A phenylalanine, set on a strand beside a helix, stood at the middle of the site this nanobody faced. The target was a response regulator from an unclassified member of the Fulvivirgaceae, possibly just one domain of it. Every structure and binding effect here came from prediction, and none was measured.

The target sequence: MMKSILLIDDEDINLFILQNLLRLSKIDADIVFFNTSQKGINYLEDLIAKGAEFPDLILLDIEMPVMNGWDFLEVYKKFQKSYTYGSKVIIFTTSIVEQDMAKAKSYEEVEDFVNKPMTIELLKSIQQEHFVN

The starting nanobody: QVQLQESGGGSVQAGGSLKLSCAASGRSFSDDAMGWFRQAPGQDREFVATILSSGLTLYADSVKGRFTISRDNAKNTGYLQMNSLKPEDTAVYYCAAAEGGYSNSGSAVDYWGQGTQVTVSS

Residues are numbered sequentially along each chain, not by an antibody scheme. That phenylalanine was the target's F33, and its backbone paired with G101 in the nanobody's CDR3. From CDR2, L52, L56 and L58 lay against the target helix bearing D12, L15 and F16, while S54 hydrogen-bonded to D12. Framework residue D61 made a salt bridge with the target's R23. Every substitution was made in the nanobody, on the current lead.

The first round combined Y102M, N104R and S105W, giving a far poorer predicted binder. Y102 had grazed the target's I31, N104 had bonded to the backbone of its A29, and both N104 and S105 had rested on its D30. No reliable pose remained, so crowding along the strand was only a guess.

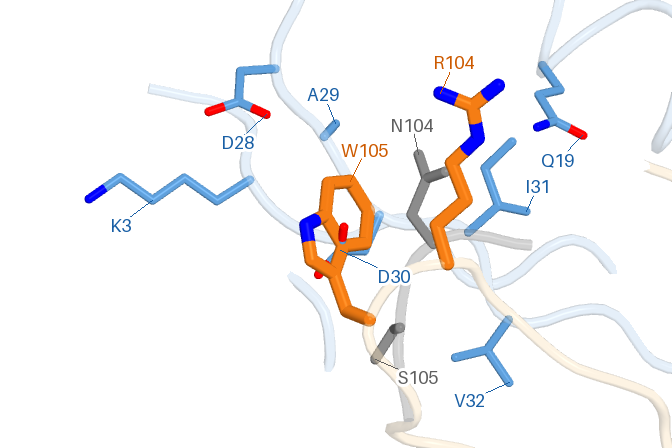
N104R and S105W laid onto the earlier pose near the target's D30 and I31, with old side chains gray, new ones orange and target residues blue. Throughout, dashed lines are the polar contacts of just the one model drawn; the text goes by what most predictions agree on, which may be fewer bonds.

With G101W, S107V and A108W, the design was far less likely to bind, by the model. G101 had paired with F33, A108 had leaned on the target's V32, and S107 had brushed V32 and Y43. The model could not place the variant convincingly, perhaps because tryptophans overfilled spaces held by tiny residues.

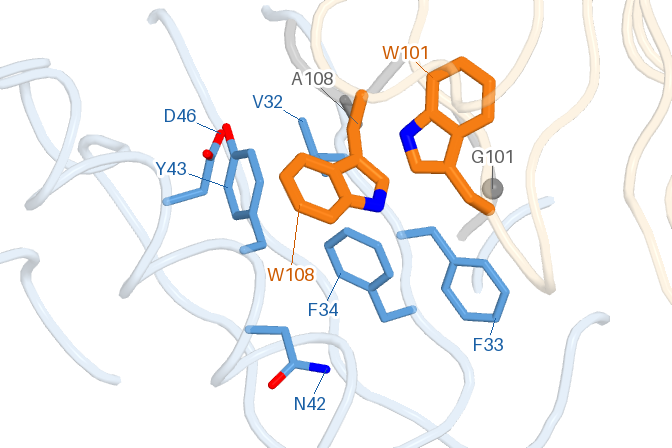
G101W and A108W beside the target's V32, F33 and F34.

Round three tried L52N alone, and the result was a far poorer predicted binder. The leucine had covered D12 and L15, whereas the asparagine yielded no dependable pose. A polar amide was probably a poor neighbour for the target's nonpolar L15.

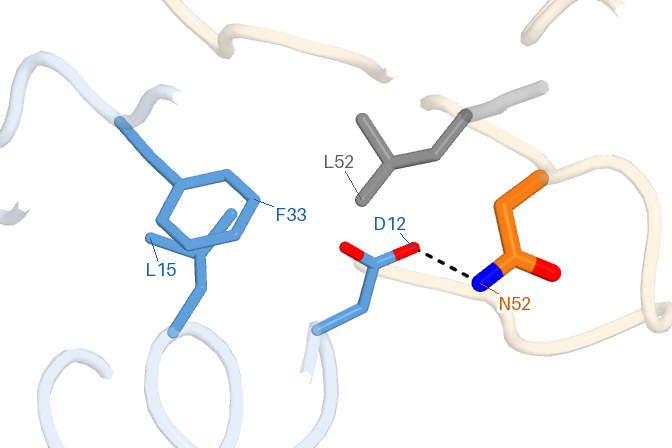
L52N near the target's D12, L15 and F33.

S103Q, S105L and S107K together made binding far less likely, by the model. The serines had sat against the target's Q19, against D30, and loosely by V32 and Y43, respectively. All three replacements were larger, but with no trustworthy pose, none could be singled out.

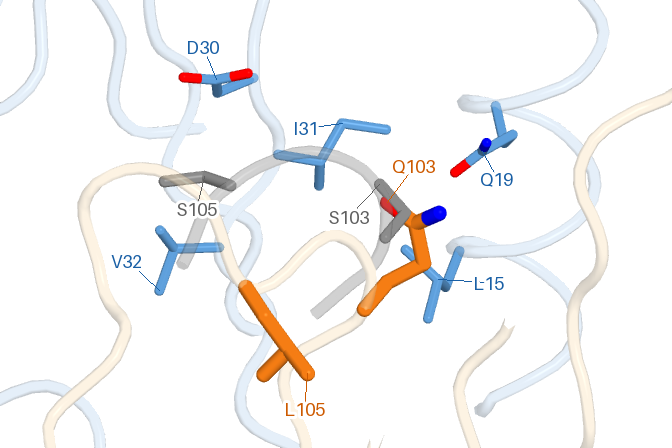
S103Q and S105L near the target's Q19, D30 and V32.

Next, T57V left the design about as likely to bind, by the model. Threonine and valine, similar in shape, both only skimmed F16, so the hydroxyl seemed to matter little. The starting design remained the current lead.

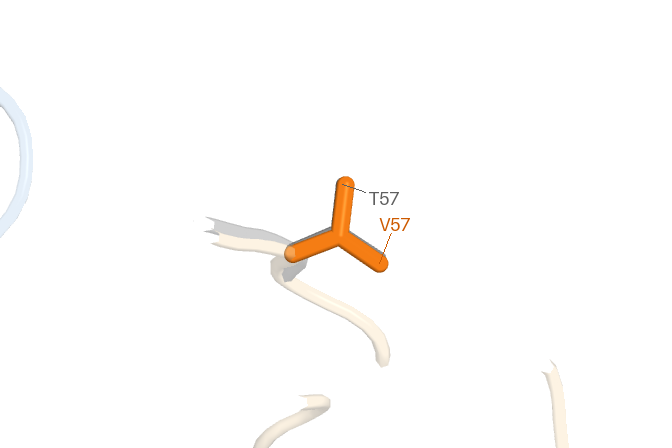
T57V, with no target residue close enough to be drawn.

In round six, L52S produced a poorer predicted binder. Serine hydrogen-bonded to D12, and L56 gained contact with F16, but the leucine's cover over D12 and L15 was gone. Serine cost less than asparagine had, yet both results suggested that nonpolar contact was worth more here than a polar group.

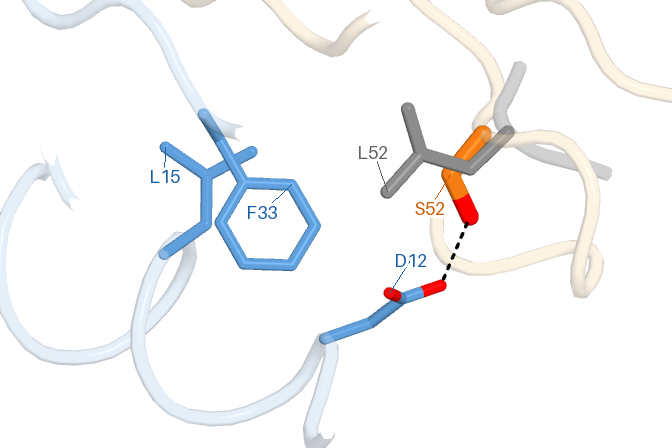
L52S near the target's D12, L15 and F33.

L56D, G101F and S105E gave a design far less likely to bind, by the model. The old residues had met D12, F33 and D30, respectively, and no credible pose survived. New acids may have repelled the two target aspartates, or the ring may have disrupted the backbone pairing.

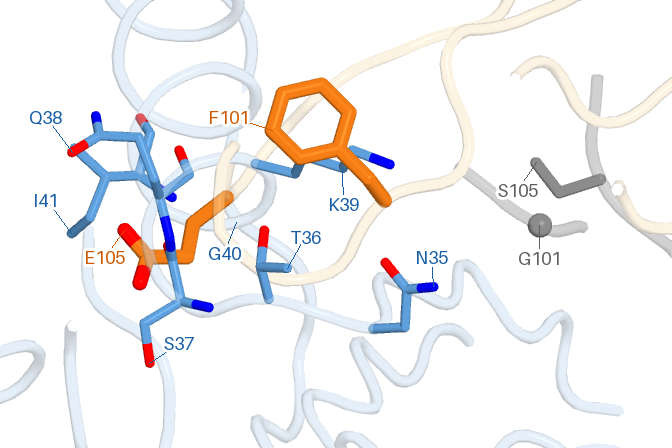
G101F and S105E laid onto the earlier pose, with the target's N35 through I41.

Round eight paired S54I with S105R, for a poorer predicted binder. Isoleucine still touched D12 but could not hydrogen-bond to it as serine had. Arginine stayed against D30 and added a salt bridge to the target's D28. CDR3 also shifted: Y102 took over the F33 pairing from G101, G100 paired with the target's N35, and S103 left Q19. The lost bond to D12 was one plausible cost, though it was not tested alone.

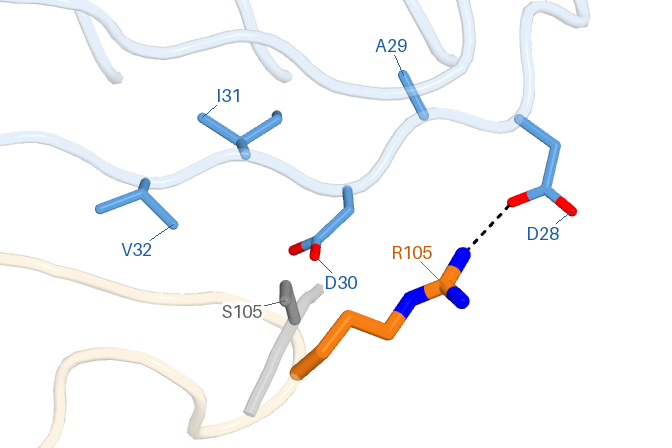
S105R beside the target's D28 and D30.

Then came S28T, N104T and S107T, which made the design more likely to bind, by the model. Position 28, in CDR1, had no lasting target contact either way. T104 exchanged the bond to A29 for hydrogen bonds to D30 and the backbone of I31, and T107 turned a glancing contact into a hydrogen bond with Y43. G100 paired with N35, Y102 reached L15 and L56 reached F16, while G101 released F33, S103 left Q19 and A108 left V32. Short hydroxyl side chains appeared to suit the strand, although the credit was shared. All three were carried into the new current lead.

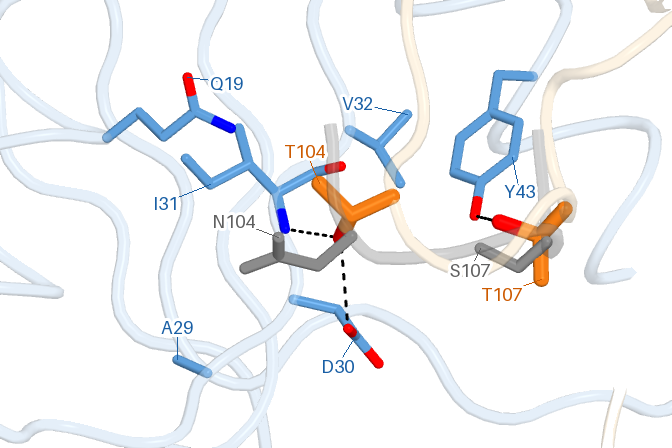
N104T and S107T near the target's D30, I31 and Y43.

G101L, S103V and T107I yielded a far poorer predicted binder, with no well-defined pose. G101 and S103 had only brushed the strand, while T107 had bonded to Y43. Isoleucine could not make that bond, and the added bulk may have distorted the loop.

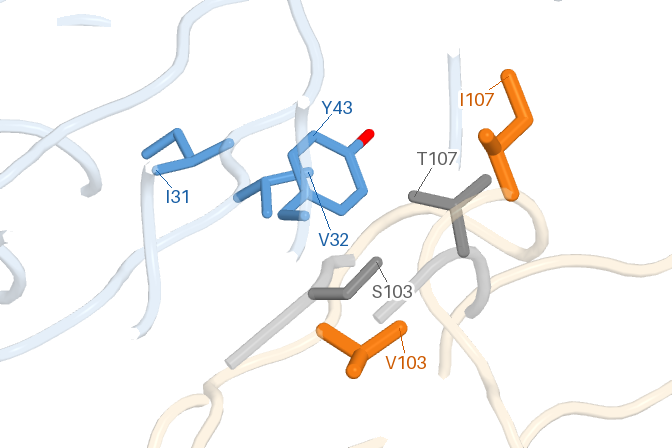
T107I and S103V near the target's I31, V32 and Y43.

Round eleven, S53F, gave a better predicted binder and became the current lead. The serine had made no sustained contact, but phenylalanine lay against D12 and bonded to it through its backbone. The backbone of S54 also bonded to D12, L52 gained contact with L15, and L56 moved from D12 to I13. The ring may have settled CDR2 around the aspartate, enough to outweigh T104 losing its bonds to I31.

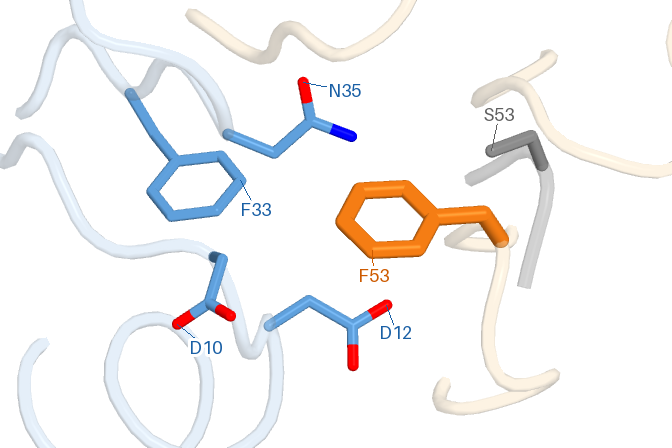
S53F beside the target's D10, D12, F33 and N35.

After L56E, G100V and Y102F, binding was far less likely, by the model, and the pose was uncertain. L56 had covered I13 and F16, a nonpolar patch ill suited to glutamate. G100 had paired with N35. Y102 had rested on L15 and F33, paired with the F33 backbone and hydrogen-bonded to Q19, a bond that presumably needed its hydroxyl. Any of the three could have contributed.

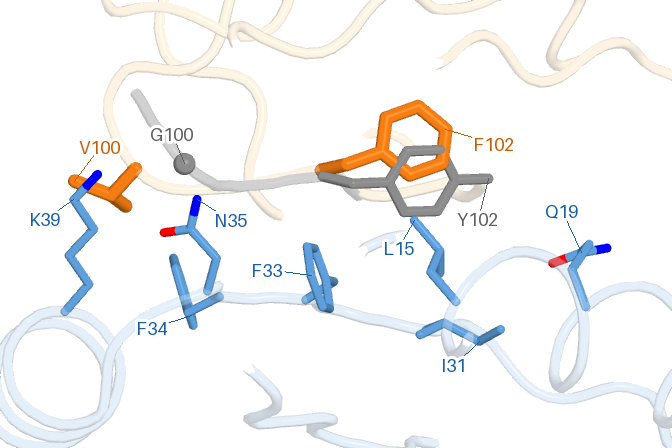
Y102F and G100V near the target's L15, Q19, F33 and N35.

F53Y with G100D made a poorer predicted binder. Tyrosine stayed against D12 but lost the backbone bond. Aspartate kept the N35 pairing and added contact with N35 and the target's K39. On the nanobody, D110 gained a salt bridge to K39 as E99 lost its backbone bond there. The new contacts apparently did not make up for the lost ones.

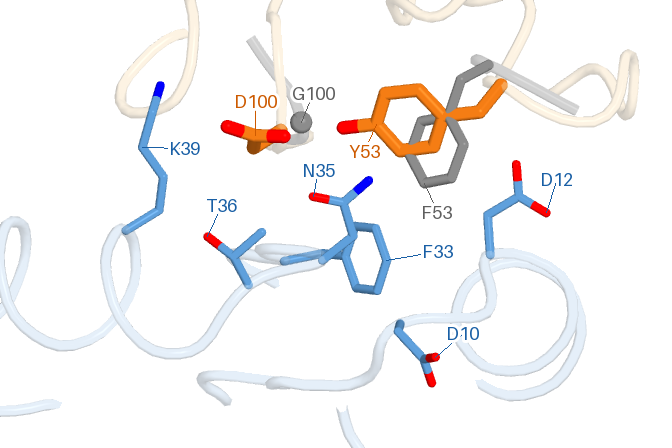
G100D and F53Y near the target's D12, N35 and K39.

Round fourteen brought A98Y and T104S, and the design was far more likely to bind, by the model. T104 had by now been only grazing Q19, D30 and I31. Serine restored the hydrogen bonds to D30 and the I31 backbone, though S103 lost contact with V32. Lacking threonine's methyl group, it may have fitted closer to the strand. Position 98 had no steady target contact before or after, but an indirect effect on the loop remained possible. Both substitutions joined the current lead.

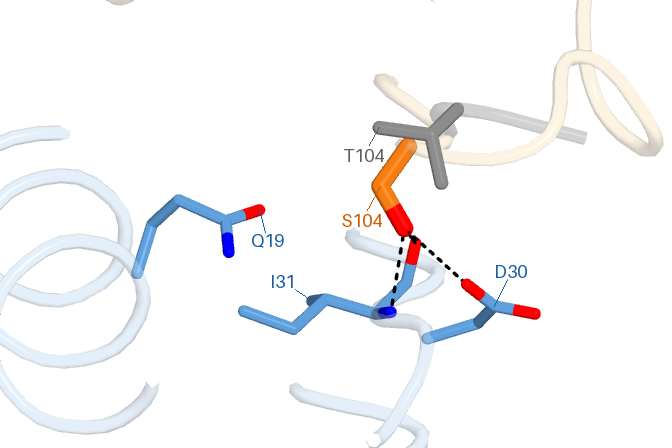
T104S beside the target's Q19, D30 and I31.

L52Y, F53W and L58Y produced a far poorer predicted binder. Y52 kept D12 and L15 and added a bond to Q19. W53 reached F33 but lost the backbone bond to D12. Y58 abandoned F16 and bonded to R23, while D61 lost its close fit against R23 and S104 lost a bond to I31. Together, the larger rings seemed to trade a snug fit for new polar contacts.

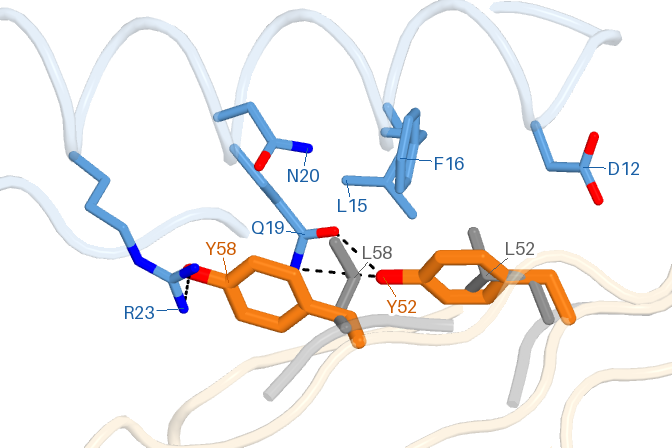
L52Y and L58Y along the target helix from D12 to R23.

With L56M and T57L, the design was a comparable predicted binder. Methionine kept I13 and F16 and also reached D12, while position 57 still only skimmed F16. S103 and A108 regained V32, without evident benefit. Neither substitution was kept.

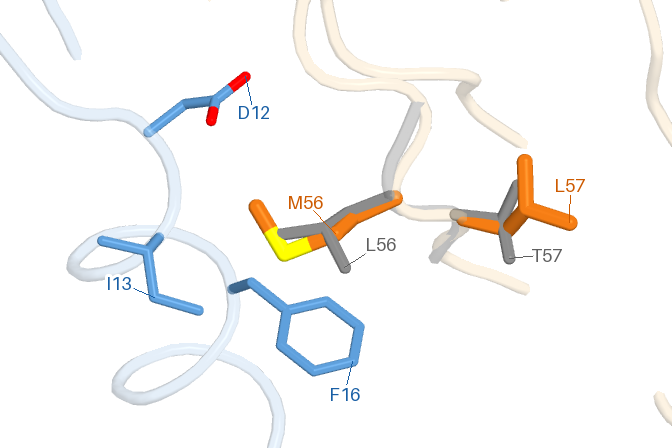
L56M and T57L near the target's D12, I13 and F16.

The best design was the one from round fourteen, carrying S28T, S53F, A98Y, N104S and S107T. It was a far better predicted binder than the start, with a confidently modelled interface.

Its sequence: QVQLQESGGGSVQAGGSLKLSCAASGRTFSDDAMGWFRQAPGQDREFVATILFSGLTLYADSVKGRFTISRDNAKNTGYLQMNSLKPEDTAVYYCAAYEGGYSSSGTAVDYWGQGTQVTVSS

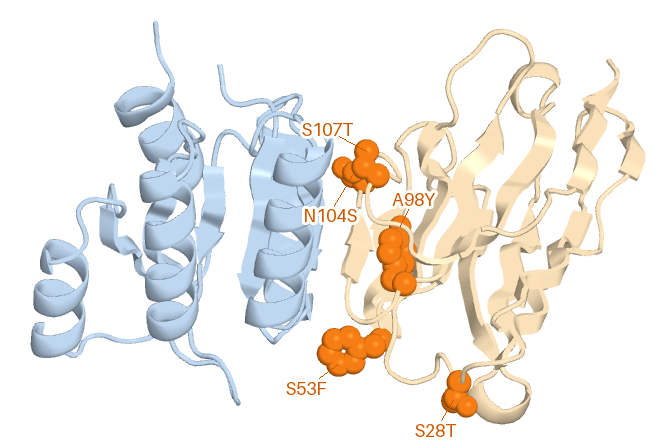
The final complex, with the target pale blue, the nanobody pale orange and side chains that differ from the start as orange spheres.

So what did this target want? Along its helix, the predictions favored nonpolar cover for I13, L15 and F16 from nanobody leucines at 52, 56 and 58, with methionine tolerated at 56. They favored F53 and S54 holding the target's D12, and the best design kept D61 opposite R23. Along the strand and adjoining loop, they favored backbone pairing: G100 with N35, Y102 with F33, and a small hydroxyl residue at 104 with I31 and D30.

They disfavored asparagine or serine at 52. On weaker evidence, since those substitutions came in groups, they also disfavored acids at 56, larger aromatics across CDR2, and bulky replacements for the glycines and serines of CDR3.